Q: The target is a Bacillaceae transcriptional regulator with an XRE-family HTH domain.

Target sequence: MTMMVPSNLQRLRLAHNVTRLSMAKSLGITPQAYGNYENGRRQPNLTVLCKLADQFNVTLDELVGRTLQTRTSPSKGHFLHTGQLNENDVSKVSDFIDTLHRQSHYVDQNAVSS

Starting antibody Fv: VH: EVQLQQSGPELVKPGASVKMSCKASGYTFTDNFIHWVKQKPGQGLEWIGYIDTDDGDTKYNEKFKGKATLTSDKSSSTAYMELSSLTSEDSAVYYCARFDSSAYWGQGTLVTVSA VL: DIVMTQSPATLSVTPGDRVSLSCRASQSVSNYLHWYRQKSHESPRLLIKYANQLLSGIPSRFSGSGSGSDFTLSINSVEPEDVGVYYCQNKFSSPMTFGSGTKLEIK

This is the structural model for those sequences.
């Protein structure tokens, strides 16, 4: 795996159309120090990487250029974010999804007529 | 509020040059690039390039290298574009814009190249 | 350069119609795709950023979908004020490129 932080930082900054000065201000460092991250002369530590990922609203994997090897392909289904719900409420949501799936328009994907 | 105020319309002769301005207000001028976009009458939008308003670095669409020159002045919060060797193909509205997570456009500068 | 192809070139509709405008990139732009509307004699106005994020003040009948190279702007029920030319914009890489536009007009 090849780490892509310098090029990804430059790409993300340019995509957000902000100056190196603006990036340096947000990190509390000098523009020269920020420039060294983009030209590869310094590697950001984990704390700086997290700040950069947060600022660009990307994952650390996106920032460093890491692509996970997929063990299974994601299904074409939909995913719900339940992280702020307690376990009882997650169960209620799951039960409701099950109830909807038992309704007629989701039940028969192999209808005989064509 | 963020505003980009562009200079007024220009009527110029073929072969001349024109320099237009884009004055920014409502934000720190040196935090964001200023982009320039061309639109010929009744046609689409064509990106010309940007200027980094802090260090003066520029990037141009290859089509406009040698045609457009981008500069800026931090002290007046103003970006400039100069178009050289004007022809009728240069008659257009020229926008400046700030493209961050949103978009802020100037009102446009009409350039008419007429003999 | 990433070429942005929009279709159809012109779309004539009746108020209340649901419409979909297509934008295709010649290579992936991830979700770095913005949609603008330009009314006659005005600057473009950003409607949707990052493929599907509706800007504040834009009516909820507008929505965006897609990622990578295929994107759609949808208007659930067209109103007369929606006339104009709609452009998609590649913000993924330089040079920034715009689609050729879809003109939306009322019959």
């Amino acid at each position: 795996m090849t780490m892509m932080v310098p090029s990804n930082l430059q790409r993300l900054r340019l995509a957000h159309n902000v100056t190196r000065l603006s990036m340096a201000k947000s990190l509390g460092i000098t523009p020269q120090a920020y420039g060294n991250y983009e030209n590869g002369r310094r590697q950001p530590n984990l704390t700086v990487l997290c700040k950069l990922a947060d600022q660009f609203n990307v994952t650390l994997d996106e920032l460093v250029g890491r692509t996970l090897q997929t063990r299974t392909s994601p299904s074409k289904g939909h995913f719900l974010h339940t992280g702020q719900l307690n376990e009882n409420d997650v169960s209620k949501v799951s039960d409701f999804i099950d109830t909807l799936h038992r309704q007629s328009h989701y039940v028969d994907q192999n209808a005989v007529s064509s | 509020e963020v505003q980009l105020q562009q200079s007024g319309p220009e009527l110029v002769k073929p072969g001349a040059s024109v320099k237009m301005s884009c004055k920014a207000s409502g934000y720190t001028f040196t935090d964001n690039f200023i982009h320039w976009v061309k639109q010929k009458p009744g046609q689409g939008l064509e990106w010309i390039g940007y200027i980094d308003t802090d260090d003066g670095d520029t990037k141009y669409n290859e089509k406009f290298k040698g045609k457009a020159t981008l500069t800026s002045d931090k002290s007046s919060s103003t970006a400039y574009m100069e178009l050289s060797s004007l022809t009728s193909e240069d008659s257009a509205v020229y926008y400046c814009a700030r493209f961050d997570s949103s978009a802020y456009w100037g009102q446009g500068t009409l350039v008419t190249v007429s003999a | 350069d990433i070429v942005m192809t929009q279709s159809p070139a012109t779309l004539s509709v009746t108020p209340g119609d649901r419409v979909s405008l297509s934008c295709r990139a010649s290579q992936s732009v991830s979700n770095y795709l913005h949609w603008y509307r330009q009314k006659s004699h005005e600057s473009p106005r950003l409607l949707i950023k990052y493929a599907n994020q509706l800007l504040s003040g834009i009516p909820s009948r507008f929505s965006g979908s897609g990622s990578g190279s295929d994107f759609t702007l949808s208007i659930n029920s067209v109103e007369p004020e929606d006339v104009g030319v709609y452009y998609c914009q590649n913000k993924f890489s330089s040079p920034m490129t715009f689609g050729s536009g879809t003109k939306l007009e009322i019959k």

A: All structures and binding effects discussed here are predicted by computation, not measured.

Q: Numbering each chain sequentially, what does light-chain S93I do?

A: Light-chain Ser93, in CDR-L3, has no lasting contact with the target. Computed binding stays about level. Isoleucine finds no steady partner either, so its added hydrophobic surface probably goes unused. The starting design remains the incumbent, the best so far.

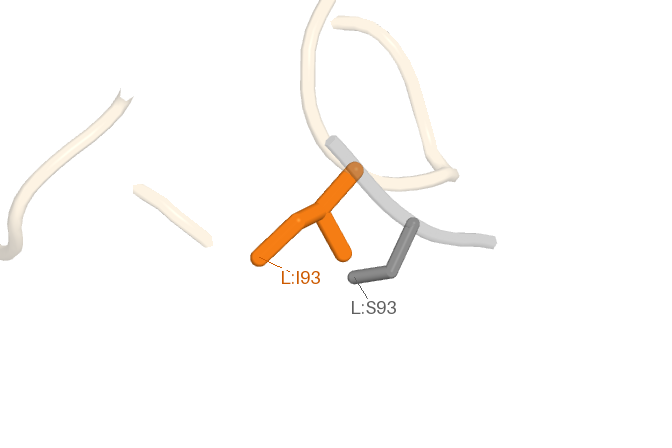
Light-chain S93I, with the old side chain gray and the new one orange; target residues, blue in close-ups, are too distant to appear. Here and below, any dashes link polar atoms that lie close in one sampled model; the discussion ignores those that don't recur across predictions.

Q: What about heavy-chain T53E?

A: Heavy-chain Thr53, in CDR-H2, only grazes target Thr19. The replacement is predicted to weaken binding and is dropped. Glutamate makes no stable contact, and although light-chain Phe92 and Ser93 gain contacts with target Arg11, heavy-chain Thr30 and Asp31 lose their backbone hydrogen bonds to target Thr19. Asp31 also leaves target Ser22. The longer, charged side chain may unseat the neighbouring CDR-H1 loop.

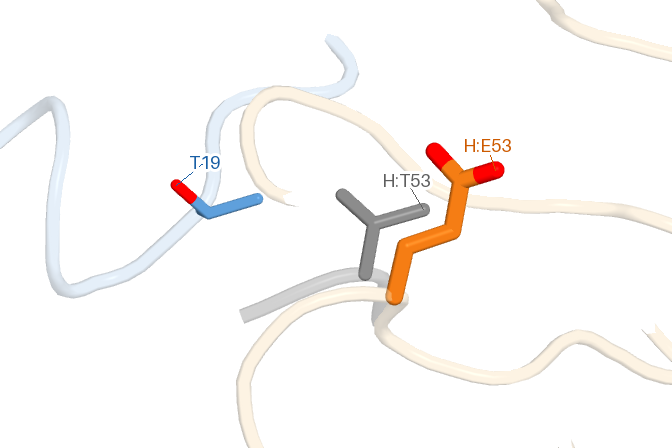
Heavy-chain T53E beside target Thr19.

Q: And next door, heavy-chain D54Q?

A: Heavy-chain Asp54 rests against target Thr19 and Leu21. Computed binding goes down, so aspartate stays. Glutamine touches the same residues, but heavy-chain Asp52 loses contact with target Thr19. Perhaps the extra length disturbs the loop, or the negative charge is useful near target Arg20.

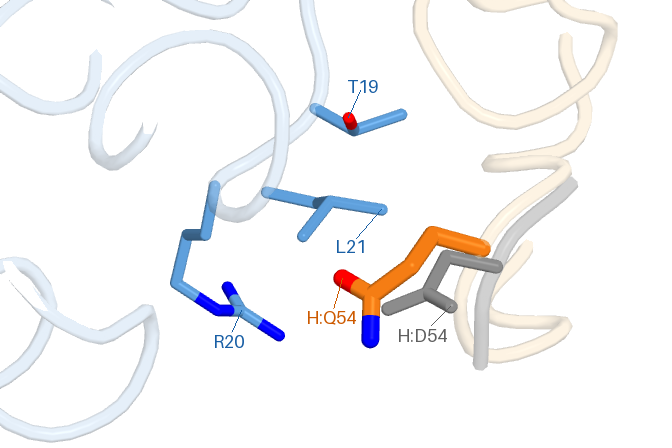
Heavy-chain D54Q with target Thr19, Arg20 and Leu21, the old binder overlaid on the new pose.

Q: How does heavy-chain N32Q fare?

A: Heavy-chain Asn32, in CDR-H1, just brushes target Asn17, Val18 and Thr19. This replacement is expected to help, and the design becomes the incumbent. Glutamine hydrogen-bonds to target Asn17, probably because an extra methylene brings its amide within reach. That seems to outweigh the packing lost between heavy-chain Phe33 and target Val18, and between heavy-chain Asp54 and target Thr19.

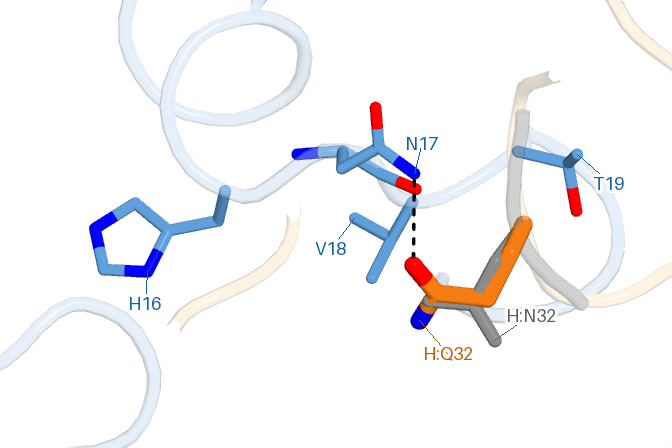
Heavy-chain N32Q with target His16, Asn17, Val18 and Thr19.

Q: What happens with heavy-chain D31E?

A: Heavy-chain Asp31 hydrogen-bonds backbone to backbone with target Thr19, lies against Ser22 and forms a salt bridge with Lys25. Computed binding goes down sharply, and the incumbent stands. Glutamate keeps those contacts and adds a backbone hydrogen bond to target Thr19, while the packing lost with N32Q returns. However, heavy-chain Gln32 and the Phe33 backbone lose hydrogen bonding to target Asn17, though Phe33's backbone-to-backbone bond survives, and heavy-chain Tyr50 leaves target Leu14. Accommodating the longer acid may shift the loop at Asn17's expense.

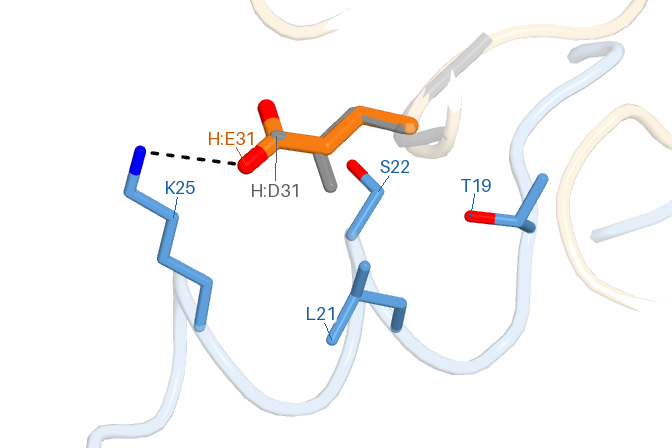
Heavy-chain D31E with target Thr19, Leu21, Ser22 and Lys25, the old binder overlaid on the new pose.

Q: What does heavy-chain F33L do?

A: Heavy-chain Phe33, also in CDR-H1, sits against target Leu14, Asn17 and Thr19, its backbone hydrogen-bonded to Asn17. The replacement is predicted to strengthen binding and joins N32Q in the incumbent. Leucine preserves those contacts and reaches target Val18, while heavy-chain Asp52 gains a hydrogen bond to the backbone of target Arg20. A smaller, branched hydrophobe probably fits this target loop more snugly than a flat ring.

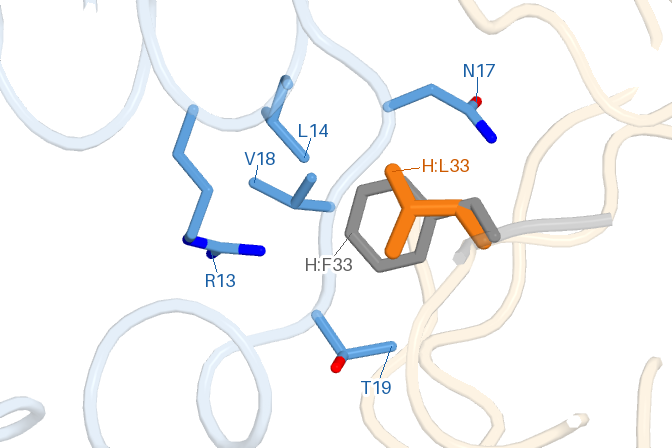
Heavy-chain F33L among target Arg13, Leu14, Asn17, Val18 and Thr19.

Q: And the same exchange at light-chain F92L?

A: In the incumbent, light-chain Phe92 of CDR-L3 leans on target Arg11 and hydrogen-bonds to it through the backbone. Predicted binding hardly moves, so phenylalanine stays. Leucine keeps the packing without the hydrogen bond, suggesting that neither the ring nor that bond is essential.

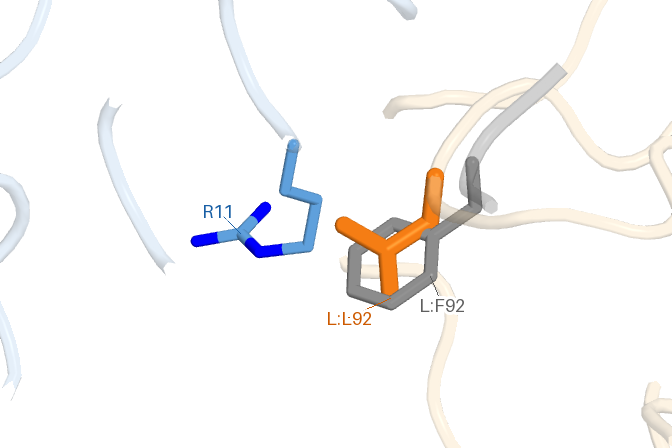
Light-chain F92L beside target Arg11.

Q: How about heavy-chain D55E?

A: Heavy-chain Asp55, in CDR-H2, forms a salt bridge with target Arg20. The replacement is expected to make little difference and is not kept. Glutamate makes the same bridge, presumably because the flexible arginine can meet an acid of either length.

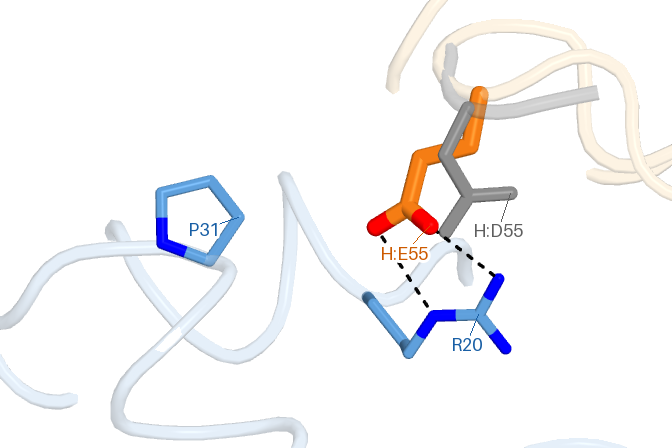
Heavy-chain D55E with target Arg20 and Pro31.

Q: What comes of heavy-chain D57W?

A: Heavy-chain Asp57, in the same loop, also has a salt bridge to target Arg20 in the incumbent. Computed binding is about the same, and the incumbent holds. Tryptophan only skims the arginine. The lost bridge may be dispensable because heavy-chain Asp55 still pairs with that charge.

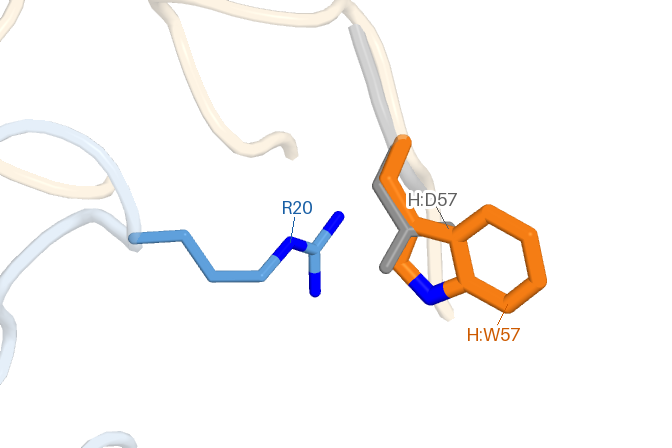
Heavy-chain D57W with target Arg20, the old binder overlaid on the new pose.

Q: What about heavy-chain T30M?

A: Heavy-chain Thr30, in CDR-H1, hydrogen-bonds through its backbone to target Thr19. This design is predicted to bind much like the incumbent and is set aside. Methionine retains the bond, which probably depends little on the side chain.

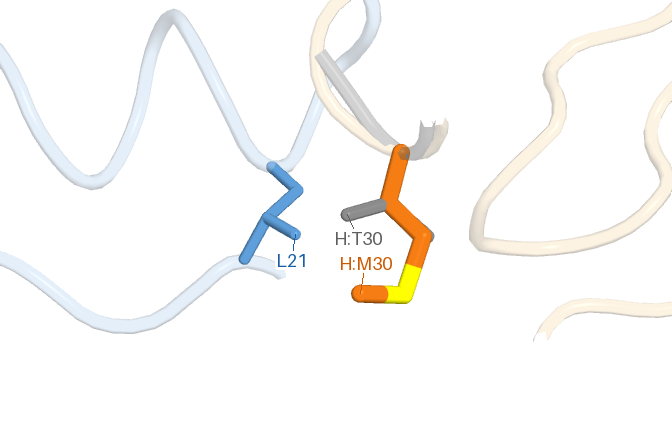
Heavy-chain T30M near target Leu21.

Q: How does heavy-chain L33I compare?

A: Heavy-chain Leu33 nestles against target Leu14, Asn17, Val18 and Thr19, with backbone hydrogen bonding to Asn17. Computed binding holds steady, so leucine remains. Isoleucine reproduces all these contacts, supporting the idea that aliphatic character and size matter more than where the side chain branches.

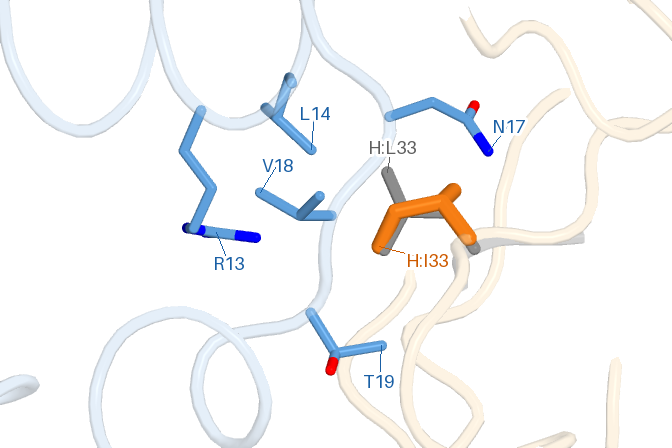
Heavy-chain L33I among target Arg13, Leu14, Asn17, Val18 and Thr19.

Q: And heavy-chain D31L?

A: Heavy-chain Asp31 still has its backbone bond to target Thr19, its contact with Ser22 and its salt bridge to Lys25. The replacement is expected neither to help nor to hurt, and aspartate stays. Leucine gives up the bridge, keeps the rest and adds contact with target Leu21. Hydrophobic packing may offset the lost charge pairing. Unlike glutamate here, leucine leaves the bonds to target Asn17 intact, which may explain their different outcomes.

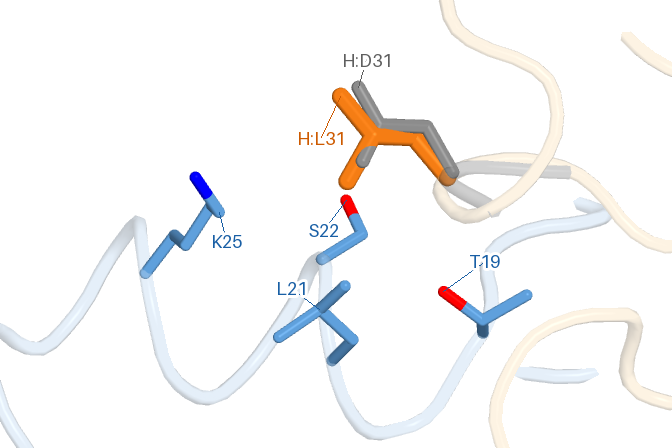
Heavy-chain D31L with target Thr19, Leu21, Ser22 and Lys25.

Q: What does heavy-chain Y50P do?

A: Heavy-chain Tyr50, in CDR-H2, lies against target Leu14. Predicted binding is essentially unchanged, leaving the incumbent in place. Proline scarcely reaches that leucine, but light-chain Tyr32 gains packing and a hydrogen bond with target His16, which may compensate.

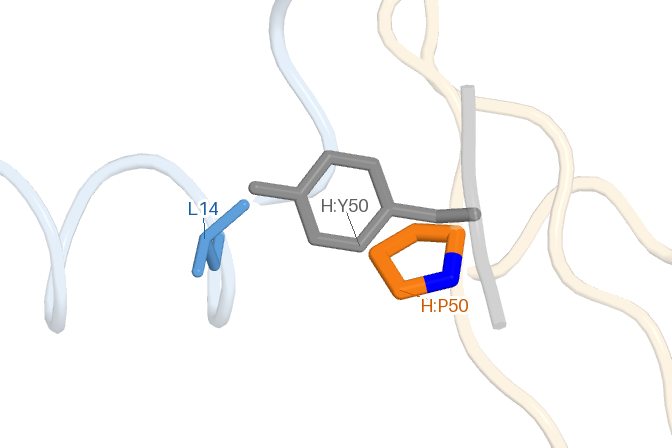
Heavy-chain Y50P beside target Leu14.

Q: How does light-chain Y32F fare?

A: Light-chain Tyr32, in CDR-L1, rests on target Leu12 and Ala15. Computed binding shows no clear change, so tyrosine stays. Phenylalanine makes the same contacts, suggesting that the ring serves this hydrophobic patch without needing the hydroxyl.

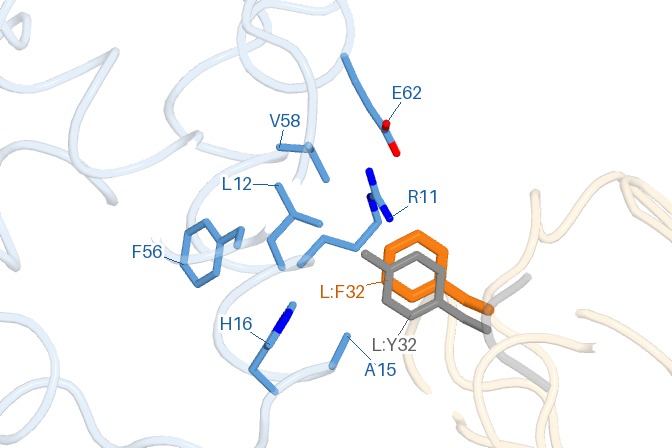
Light-chain Y32F with target residues including Arg11, Leu12, Ala15 and His16.

Q: What happens with heavy-chain D57N?

A: This removes the charge that heavy-chain Asp57 pairs with target Arg20. The predicted effect is negligible, and the replacement is not carried forward. Asparagine makes only glancing contact with the arginine. As with tryptophan, the bridge from heavy-chain Asp55 may suffice.

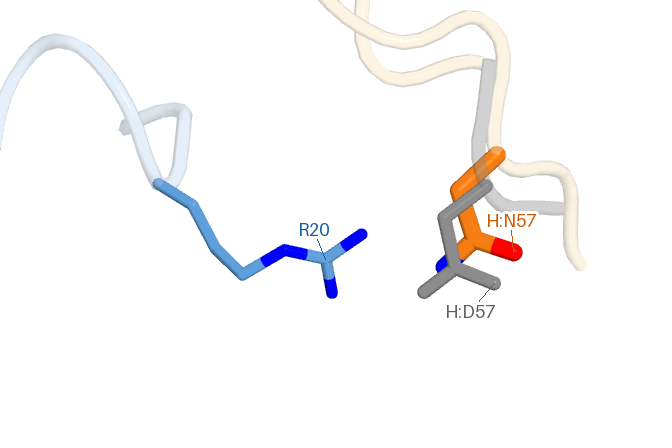
Heavy-chain D57N beside target Arg20.

Q: What about heavy-chain F99L?

A: Heavy-chain Phe99, in CDR-H3, makes a backbone hydrogen bond to target Asn17. Computed binding stays roughly where it is, and the incumbent is retained. Leucine only brushes that asparagine, and light-chain Lys91 loses its hydrogen bond to the backbone of target Ala15. The contacts do not explain why these losses cost so little.

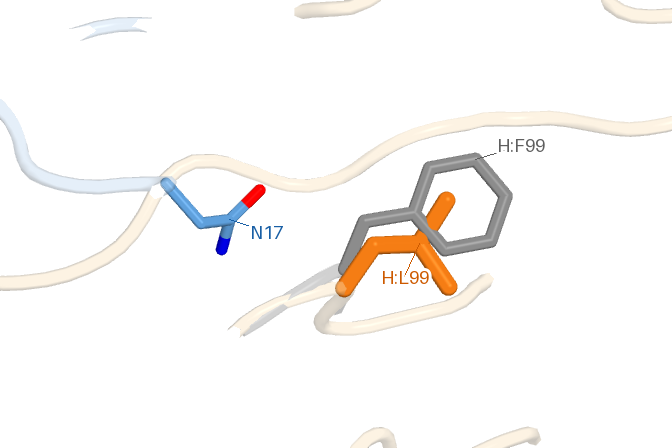
Heavy-chain F99L beside target Asn17.

Q: Which design is best overall?

A: The incumbent carrying heavy-chain N32Q and F33L. It is predicted to bind far more strongly than the starting design, and its interface is modelled with confidence.

Final sequence: VH: EVQLQQSGPELVKPGASVKMSCKASGYTFTDQLIHWVKQKPGQGLEWIGYIDTDDGDTKYNEKFKGKATLTSDKSSSTAYMELSSLTSEDSAVYYCARFDSSAYWGQGTLVTVSA VL: DIVMTQSPATLSVTPGDRVSLSCRASQSVSNYLHWYRQKSHESPRLLIKYANQLLSGIPSRFSGSGSGSDFTLSINSVEPEDVGVYYCQNKFSSPMTFGSGTKLEIK

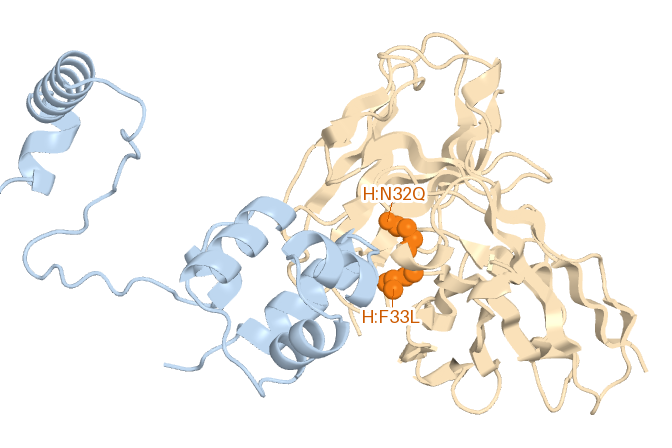
The whole final complex, with the target pale blue, the binder pale orange and the side chains of heavy-chain N32Q and F33L as orange spheres.

Q: So what does this target want from a binder?

A: The predictions favor a close fit between CDR-H1 and the target loop from Asn17 to Thr19. That means glutamine at heavy-chain position 32, joining heavy-chain His35 in hydrogen bonding to target Asn17, and leucine or isoleucine at position 33, against target Leu14 and the loop. The backbones of heavy-chain residues 30, 31 and 33 supply further hydrogen bonds.

The surroundings appear more tolerant. Either acid at heavy-chain position 55 pairs with target Arg20, and with Asp55 present, position 57 needs no charge. Tyrosine or phenylalanine suits light-chain position 32, and phenylalanine or leucine suits light-chain position 92.

The predictions disfavor glutamate at heavy-chain position 53, glutamine at 54 and especially glutamate at 31, where aspartate or leucine is acceptable. Each disfavored replacement lengthens a short side chain and comes with lost contacts elsewhere along the target loop, so even a conservative replacement is best judged by what happens to its neighbours.